The starting design was a 72-residue, three-helix minibinder lying across a mostly helical face of its target, a putative PIN-family toxin from a Pseudomonadota toxin-antitoxin system.

Target: MKAERVVIDTNVLISALLQPSGRTAAVLEAIRDANGMLLFADETFDELATRLMRPKFDRYVEVATRQRFIADVAAVAAWVTITDTVRASRDPADDKFVEVAVNGAADCIVSGDGDLLDLDPFGDLRILAPRAFLEQLGFPPQSQSDRA

Starting binder: MLTPIEEFFESAAERLEENIKKNADLETFKKSLKYLKATLKSAKETGAPEEYIETIEYYIELTEKGIKEAEQ

Co-folded model of the target and the binder:
């Protein structure tokens, strides 16, 4: 499996920020190590930015840190133009992630959402939970010190 | 000590410069600029640390350079 063009569910990204030592944060590290791109469209980015700025997160992560994260994503995102609509998930609110992935030729979607996970495989597109994604990439890589 | 997120974005400016070199299209840079400017406005209104403001302003500078180069 490649991790060159990846769509990440909003909740996975928020979890990575809230739990910086957690498995979802390791997803971002694995994508960085693969020189991968984060695929977004307006609807998925707007959901991230709007949800992350809700006051309920004030006691967990400073506003400025959340704003910096949003800016970082905006700076490096691979923006996808949505030309084809997709209706695949039991929850229509999740269809936007499949739309980005299909229109952007993503290698995979990383999500913990059962409605998205139930679609796997979606043609050549893989839809994987964070643990499965990391396992299929072999992340973290095995130490090189043991090799002859 | 950097978290995995901080490490992912530590080189965000370098990634943005690479996107400029790869001839990312003009509409891609315009979309990044739209969201960066909105985030900068929000950060200034909430009194974000100067370090963060300067980082966002730098991303905007690079993105505007990308737009200028794509229009040539």
């Amino acid at each position: 499996m490649k991790a060159e063009r990846v769509v990440i569910d909003t909740n996975v990204l928020i979890s990575a920020l809230l739990q910086p030592s957690g498995r979802t944060a390791a997803v971002l590290e694995a994508i960085r190590d693969a020189n991968g791109m984060l695929l977004f469209a307006d609807e998925t980015f707007d959901e991230l930015a709007t949800r992350l700025m809700r006051p309920k997160f004030d006691r967990y992560v400073e506003v400025a840190t959340r704003q910096r994260f949003i800016a970082d994503v905006a700076a490096v995102a691979a923006w996808v133009t949505i030309t084809d609509t997709v209706r695949a998930s039991r929850d229509p609110a999740d269809d936007k992630f499949v739309e980005v992935a299909v229109n952007g030729a993503a290698d995979c979607i990383v999500s913990g959402d059962g409605d998205l996970l139930d679609l796997d495989p979606f043609g050549d597109l893989r839809i994987l939970a964070p643990r499965a994604f990391l396992e299929q990439l072999g992340f973290p890589p095995q130490s090189q010190s043991d090799r002859a | 000590m950097l978290t995995p997120i901080e490490e992912f974005f530590e080189s965000a400016a370098e990634r943005l410069e690479e996107n400029i070199k790869k001839n990312a299209d003009l509409e891609t840079f315009k979309k990044s600029l739209k969201y960066l400017k909105a985030t900068l406005k929000s950060a200034k209104e909430t009194g974000a640390p100067e370090e963060y403001i300067e980082t966002i302003e730098y991303y905007i500078e690079l993105t505007e350079k990308g737009i200028k180069e794509a229009e040539q």

Binder helix 1 set Ile5, Phe8 and Phe9 against a hydrophobic patch, helix 2 ran from target Trp79 to Gln67, and helix 3 reached target Asp72. All structures and outcomes here are unverified model predictions, not measurements. Mutated residues are always the binder's, and their contact partners the target's.

Round 1 tried Thr3→Glu + Ile5→Val + Ser32→Arg + Ser42→His. Thr3 had touched Pro20, and Ile5 Ala16, Leu17, Leu28 and Phe69. Ser32 had hydrogen-bonded to Ala74 and Trp79, and Ser42 to Gln67. The variant was predicted to bind far worse than the start. Valine lost Leu17 and Leu28, and bulky Arg32 may have disturbed helix 2, whose Tyr35 lost its bond to Asp42.

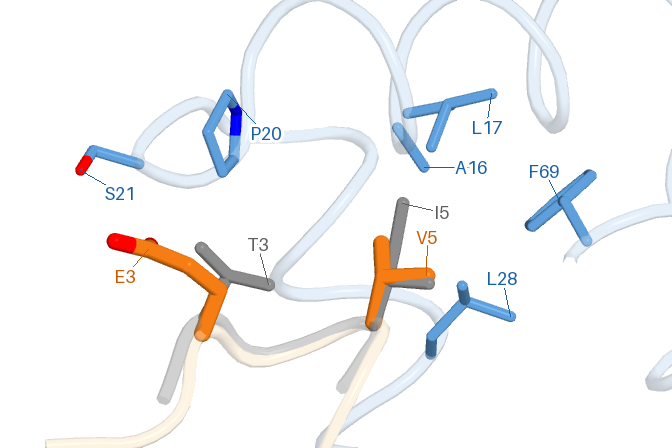
Ile5→Val and Thr3→Glu (old side chains gray, new orange) beside target Leu17, Pro20 and Phe69 (blue). Throughout, dashed lines are the polar contacts of just the one model drawn; a bond that most other predictions lack is treated as absent in the text.

Round 2 tried Asn23→Gly + Thr28→Asn. Asn23 had no steady contact, and Thr28 had grazed Trp79. Predicted affinity went up, making this the current lead. Asn28 rested on Trp79 and hydrogen-bonded to its backbone, though glycine easing the loop could equally explain the gain.

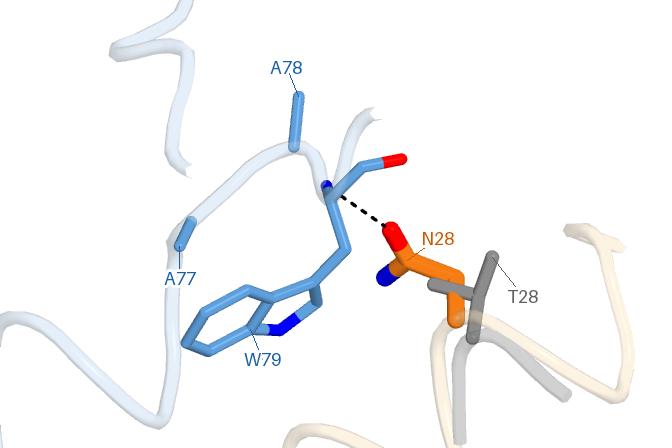
Thr28→Asn beside target Ala77, Ala78 and Trp79.

Round 3 paired Pro4→Glu + Ser32→Arg, replacing a proline against Ala25 and Glu29 and the serine bonded to Ala74 and Trp79. The modelled complex was looser than the current lead's. Glu4 probably repelled Glu29, and Arg32 gained backbone bonds but lost Trp79.

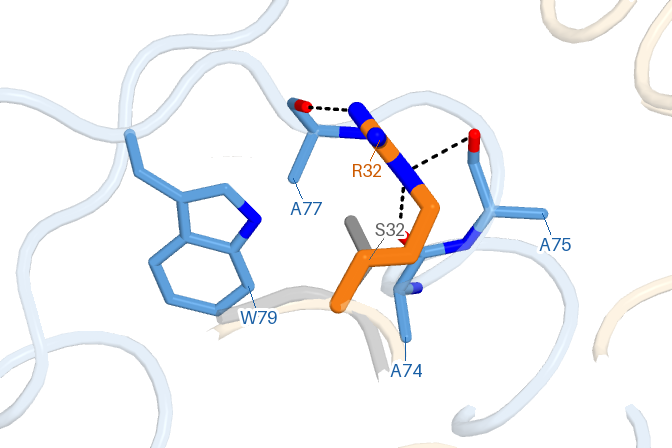
Ser32→Arg beside target Ala74, Ala75 and Trp79.

Round 4 combined Glu7→Gln + Phe9→Trp + Leu16→Phe + Tyr59→Asp. Glu7 had salt-bridged Arg32, Phe9 had covered Phe69 and Val73, Leu16 had grazed Ala75, and Tyr59 had bonded to Asp72. Predicted binding was far worse. Trp9 kept its partners, but the bridge vanished and Asp59 faced Asp72, likely trading aromatic packing for repulsion.

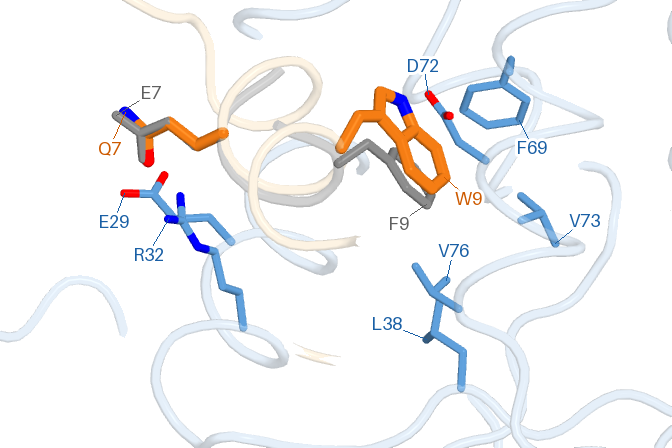
Phe9→Trp and Glu7→Gln beside target Arg32, Phe69 and Val73.

Round 5 tried Pro4→Met + Lys31→Thr + Tyr52→Phe + Ile56→Arg. Lys31 had salt-bridged Asp42, while Pro4, Tyr52 and Ile56 had touched Ala25, Ala64 and Ala71 respectively. Computed affinity fell sharply. Arg56 paired with Asp72, but the Asp42 bridge disappeared and the binder shifted, pulling Ile5 off Ala16 and Leu17. Those losses probably outweighed the new pair.

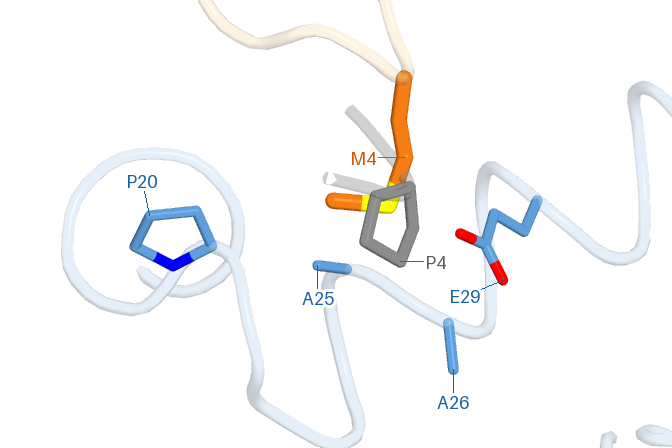
Pro4→Met beside target Pro20, Ala25 and Glu29.

Round 6 made Asn28→Ile + Thr55→Gln, at positions touching Trp79 and Arg68 respectively. The complex was predicted to be about as tight as before. Gln55 kept Arg68, while Ile28 lost the Trp79 backbone bond, suggesting that bond was dispensable.

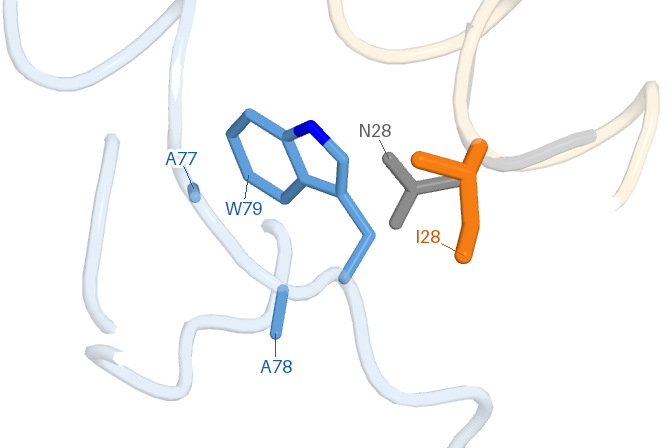
Asn28→Ile beside target Ala77 and Trp79.

Round 7 paired Tyr35→Met + Leu36→Ile. Tyr35 had bonded to Asp42 and Asp46 while lying against Phe45 and Trp79, and Leu36 had covered Ala71, Ala74 and Ala75. The variant was predicted to bind far worse. Methionine kept the aromatic neighbours but had no hydroxyl for the aspartates, and isoleucine lost Ala71. Either loss could have mattered.

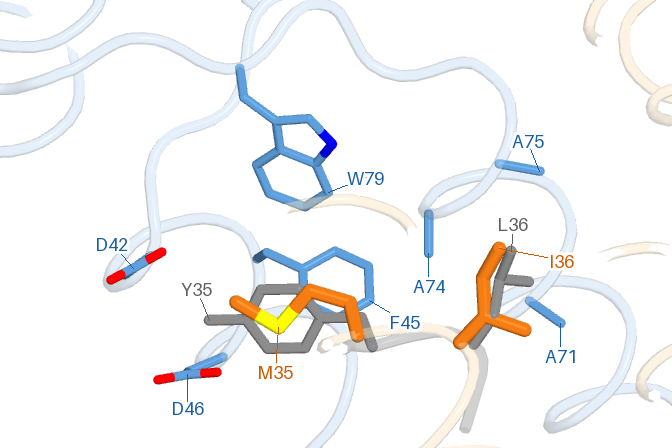
Tyr35→Met and Leu36→Ile beside target Asp42, Asp46 and Ala71.

Round 8 tried Pro4→Met + Phe8→Tyr. Pro4 had touched Ala25 and Glu29, and Phe8 had touched Leu28, Arg32 and Leu38. Predicted affinity held steady. Met4 reached Pro20 and Tyr8 kept Leu28 and Arg32, apparently an even trade in packing.

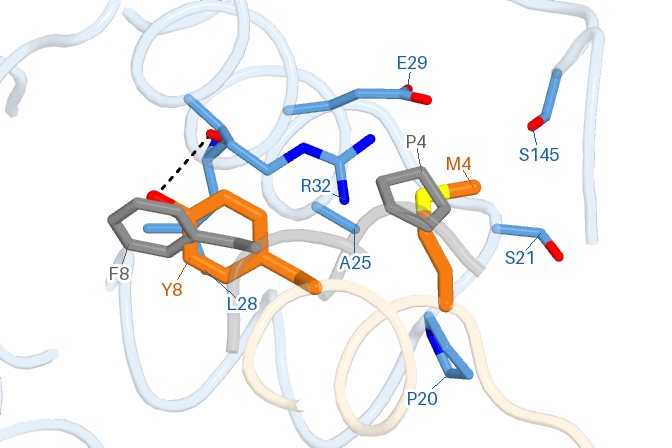
Phe8→Tyr and Pro4→Met beside target Pro20, Leu28 and Arg32.

Round 9 made Leu16→Lys + Lys31→Gln, changing the light Ala75 contact and the Asp42 bridge. The modelled complex was much looser. Lys16 bonded to Ala75's backbone, and Gln31 kept only a neutral hydrogen bond to Asp42, plausibly a poor substitute for a charge pair.

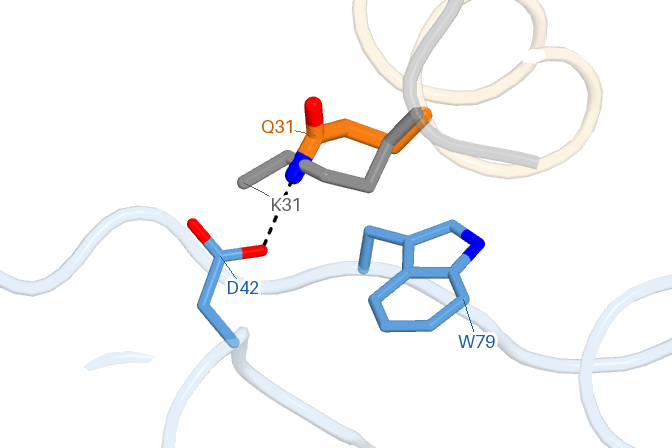
Lys31→Gln beside target Asp42 and Trp79.

Round 10 combined Ala12→Leu + Ser32→Ile + Tyr35→Thr + Thr55→Glu. Ala12 had grazed Val76, Ser32 and Tyr35 had engaged Trp79 and its surroundings, and Thr55 had touched Arg68. Predicted binding was far worse. The binder could not be placed reliably, so contacts offered no explanation.

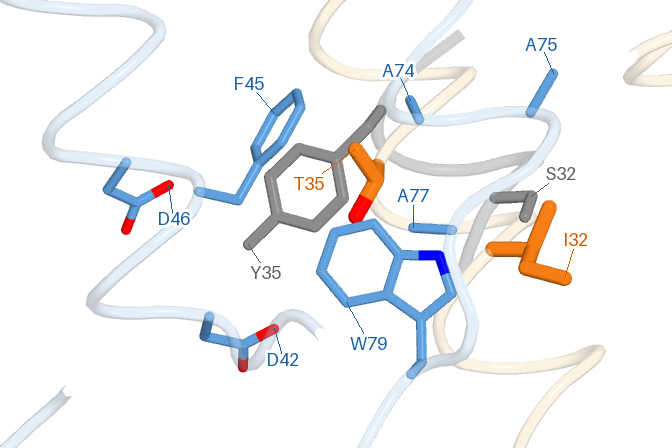
Tyr35→Thr and Ser32→Ile with target Asp42, Ala74 and Trp79.

Round 11 tried Ile5→Leu + Ala12→Glu + Ser32→Leu + Thr39→Phe. Ile5 had sat on the hydrophobic patch, Ala12 by Val76, Ser32 by Ala74, and Thr39 against Gln67, Ile70 and Ala71. Computed affinity dropped steeply. No dependable binding geometry emerged, leaving crowding at positions 32 and 39 only a guess.

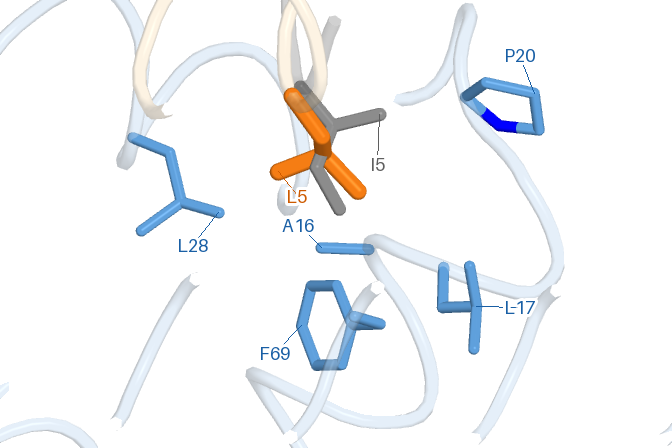
Ile5→Leu with target Ala16, Leu17, Leu28 and Phe69.

Round 12 made Pro4→Lys + Phe9→Asn + Lys31→Val + Thr39→Asn, at positions whose partners included Glu29, Phe69, Asp42 and Ile70 respectively. The complex was predicted to be looser. Lys4 bridged to Glu29 and binder Lys34 took over Asp42, but Asn9 lost Phe69, Val73 and Val76. The new charge pairs apparently could not repay the lost packing.

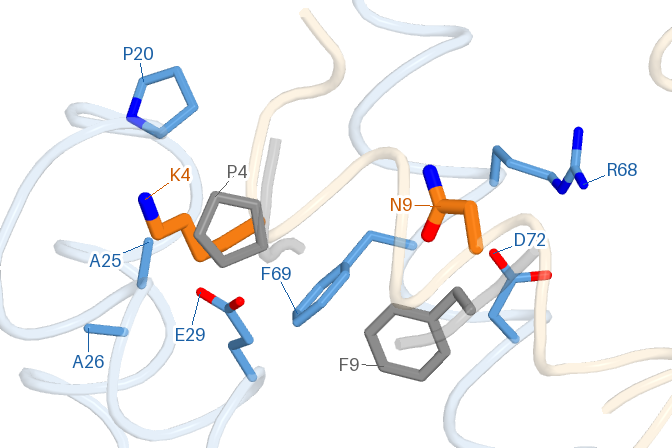
Phe9→Asn and Pro4→Lys beside target Glu29, Phe69 and Asp72.

Round 13 paired Phe8→Ala + Ser32→Ala, removing the ring against Leu28, Arg32 and Leu38 and the hydroxyl bonded to Ala74 and Trp79. The variant was predicted to bind about the same. Ala8 kept only Leu28 and Ala32 made little contact, so neither group seemed essential in this lead.

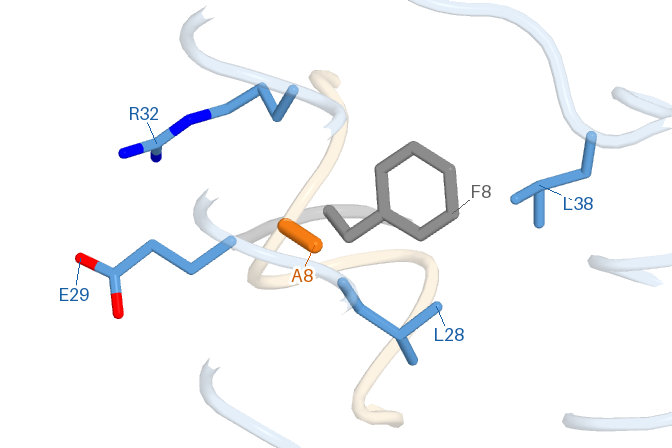
Phe8→Ala beside target Leu28, Arg32 and Leu38.

Round 14 tried Ala12→Ser + Ala24→Leu. Ala12 had grazed Val76, and Ala24 had no steady partner. Predicted affinity rose, and this became the current lead. Ser12 hydrogen-bonded to Asp72, and Leu24 reached from the loop to hydrophobic Met37. Helix 1 also resettled, with Ile5 exchanging Leu28 and Phe69 for Pro20 and Ala25. Any of these changes may have helped.

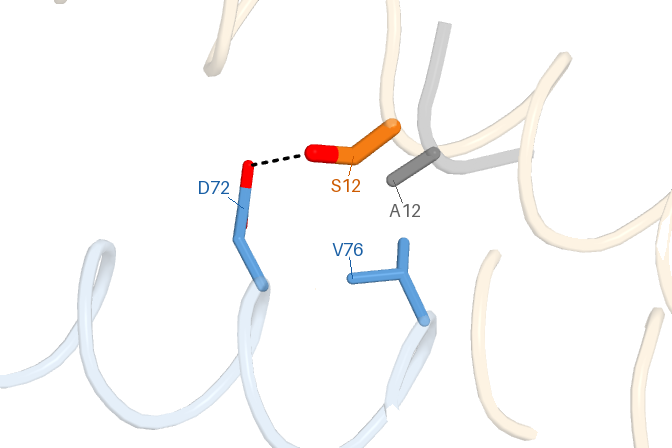
Ala12→Ser beside target Asp72 and Val76.

Round 15 combined Ile20→Val + Asp25→Ser + Leu26→Ala + Thr63→Ser, all at positions without steady target contact. The modelled complex was tighter, and all four were carried forward. The new residues stayed off the target too. Binder Phe8 regained Leu28 and Asn28 lost a bond to Ala77, but the contacts did not clearly explain the gain.

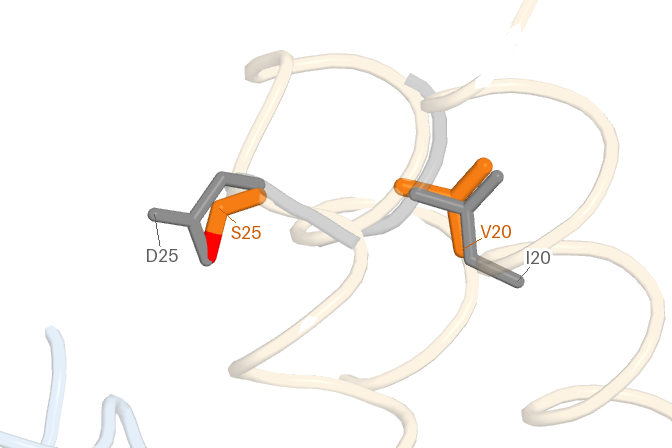
Ile20→Val and Asp25→Ser, with no target residue near enough to draw.

Round 16 paired Ile5→Val + Arg15→Trp. Ile5 had touched Ala16, Leu17, Pro20 and Ala25, and Arg15 had lain against Val76 and like-charged Arg32. Predicted binding was essentially unchanged. Trp15 removed the repulsion and added Ile31 and a Gly36 backbone bond, perhaps offsetting valine's loss of Ala16 and Ala25.

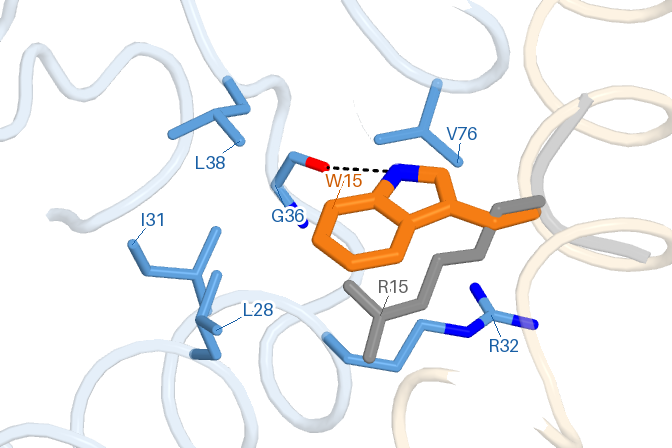
Arg15→Trp beside target Ile31, Arg32, Gly36 and Val76.

Round 17 tried Phe8→Glu + Lys31→Arg. By then Phe8 sat among Leu28, Phe69, Asp72, Val73 and Val76, while Lys31 still bridged to Asp42. Computed affinity went down. Arg31 kept that bridge, whereas Glu8 turned to Arg32, so vacating the hydrophobic patch was the likelier cost.

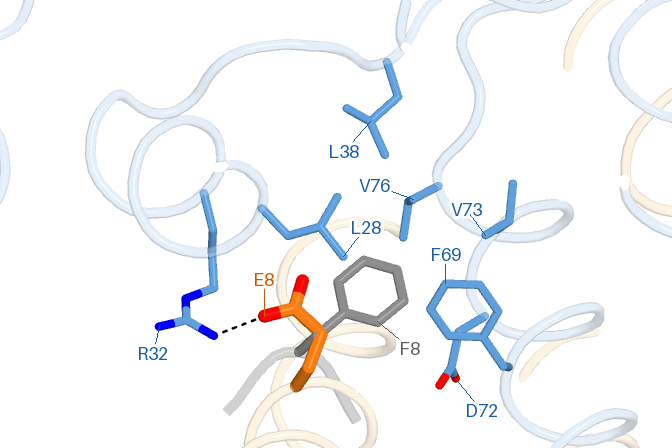
Phe8→Glu beside target Leu28, Arg32 and Phe69.

Round 18 made Phe8→Ser + Ser11→Lys, replacing the same ring and a serine against Arg32. The complex was predicted to be looser. Ser8 bonded to Asp72 but gave up the hydrophobic packing, and Lys11 brought positive charge near Arg32. Both plausibly hurt.

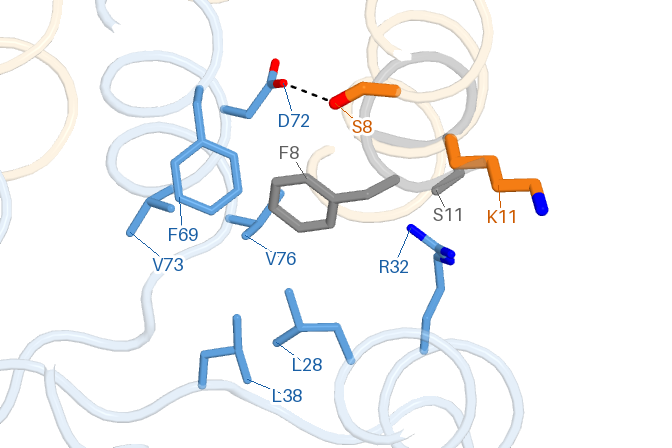
Phe8→Ser and Ser11→Lys beside target Arg32, Phe69 and Asp72.

Round 19 combined Glu7→Phe + Arg15→His + Leu36→Tyr + Ser42→Tyr. Glu7 and Arg15 had bordered Arg32, Leu36 had covered Ala71, Ala74 and Ala75, and Ser42 had bonded to Gln67. The variant was predicted to bind far worse. Phe7 and Tyr36 gained hydrogen bonds, but Tyr42 lost those to Gln67, binder Ser12 lost its bond to Asp72, and binder Glu14 its bridge to Arg32. The added bulk may have unseated the helices.

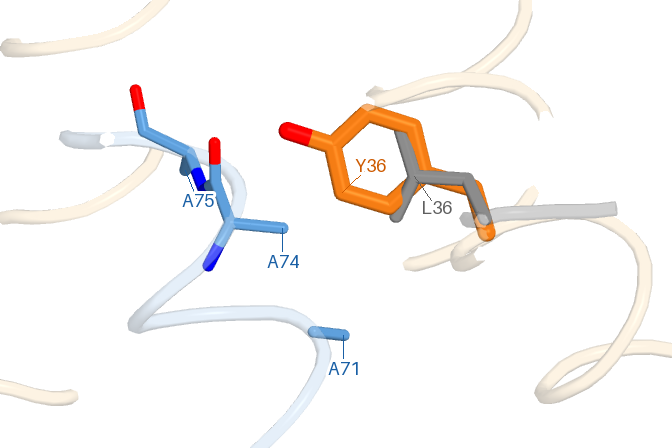
Leu36→Tyr beside target Ala71, Ala74 and Ala75.

The best design was the round 15 lead, predicted to bind far better than the start, with a confidently modelled interface. It carried Ala12→Ser + Ile20→Val + Asn23→Gly + Ala24→Leu + Asp25→Ser + Leu26→Ala + Thr28→Asn + Thr63→Ser.

Final binder: MLTPIEEFFESSAERLEENVKKGLSAENFKKSLKYLKATLKSAKETGAPEEYIETIEYYIELSEKGIKEAEQ

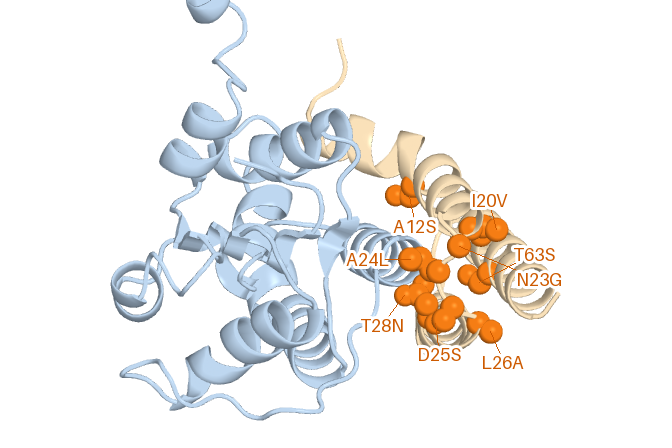
The final complex, target pale blue and binder pale orange, with mutated side chains as orange spheres.

For this target, the predictions favored hydrophobic binder residues at 5, 8 and 9, with Phe8 apparently mattering once helix 1 had resettled. On helix 2 they favored a positive charge at 31 for target Asp42, a small residue at 32, tyrosine at 35 for target Asp42 and Asp46, and leucine at 36 over the target's alanines. They also favored hydroxyls at 12 and 59 for target Asp72 and at 42 for target Gln67, plus leucine at 24 for target Met37. Since no mutation was tested alone, these preferences are inferences. The things to avoid appeared to be bulk at binder position 32, uncovering the hydrophobic patch, and new like charges beside target Glu29, Arg32 or Asp72.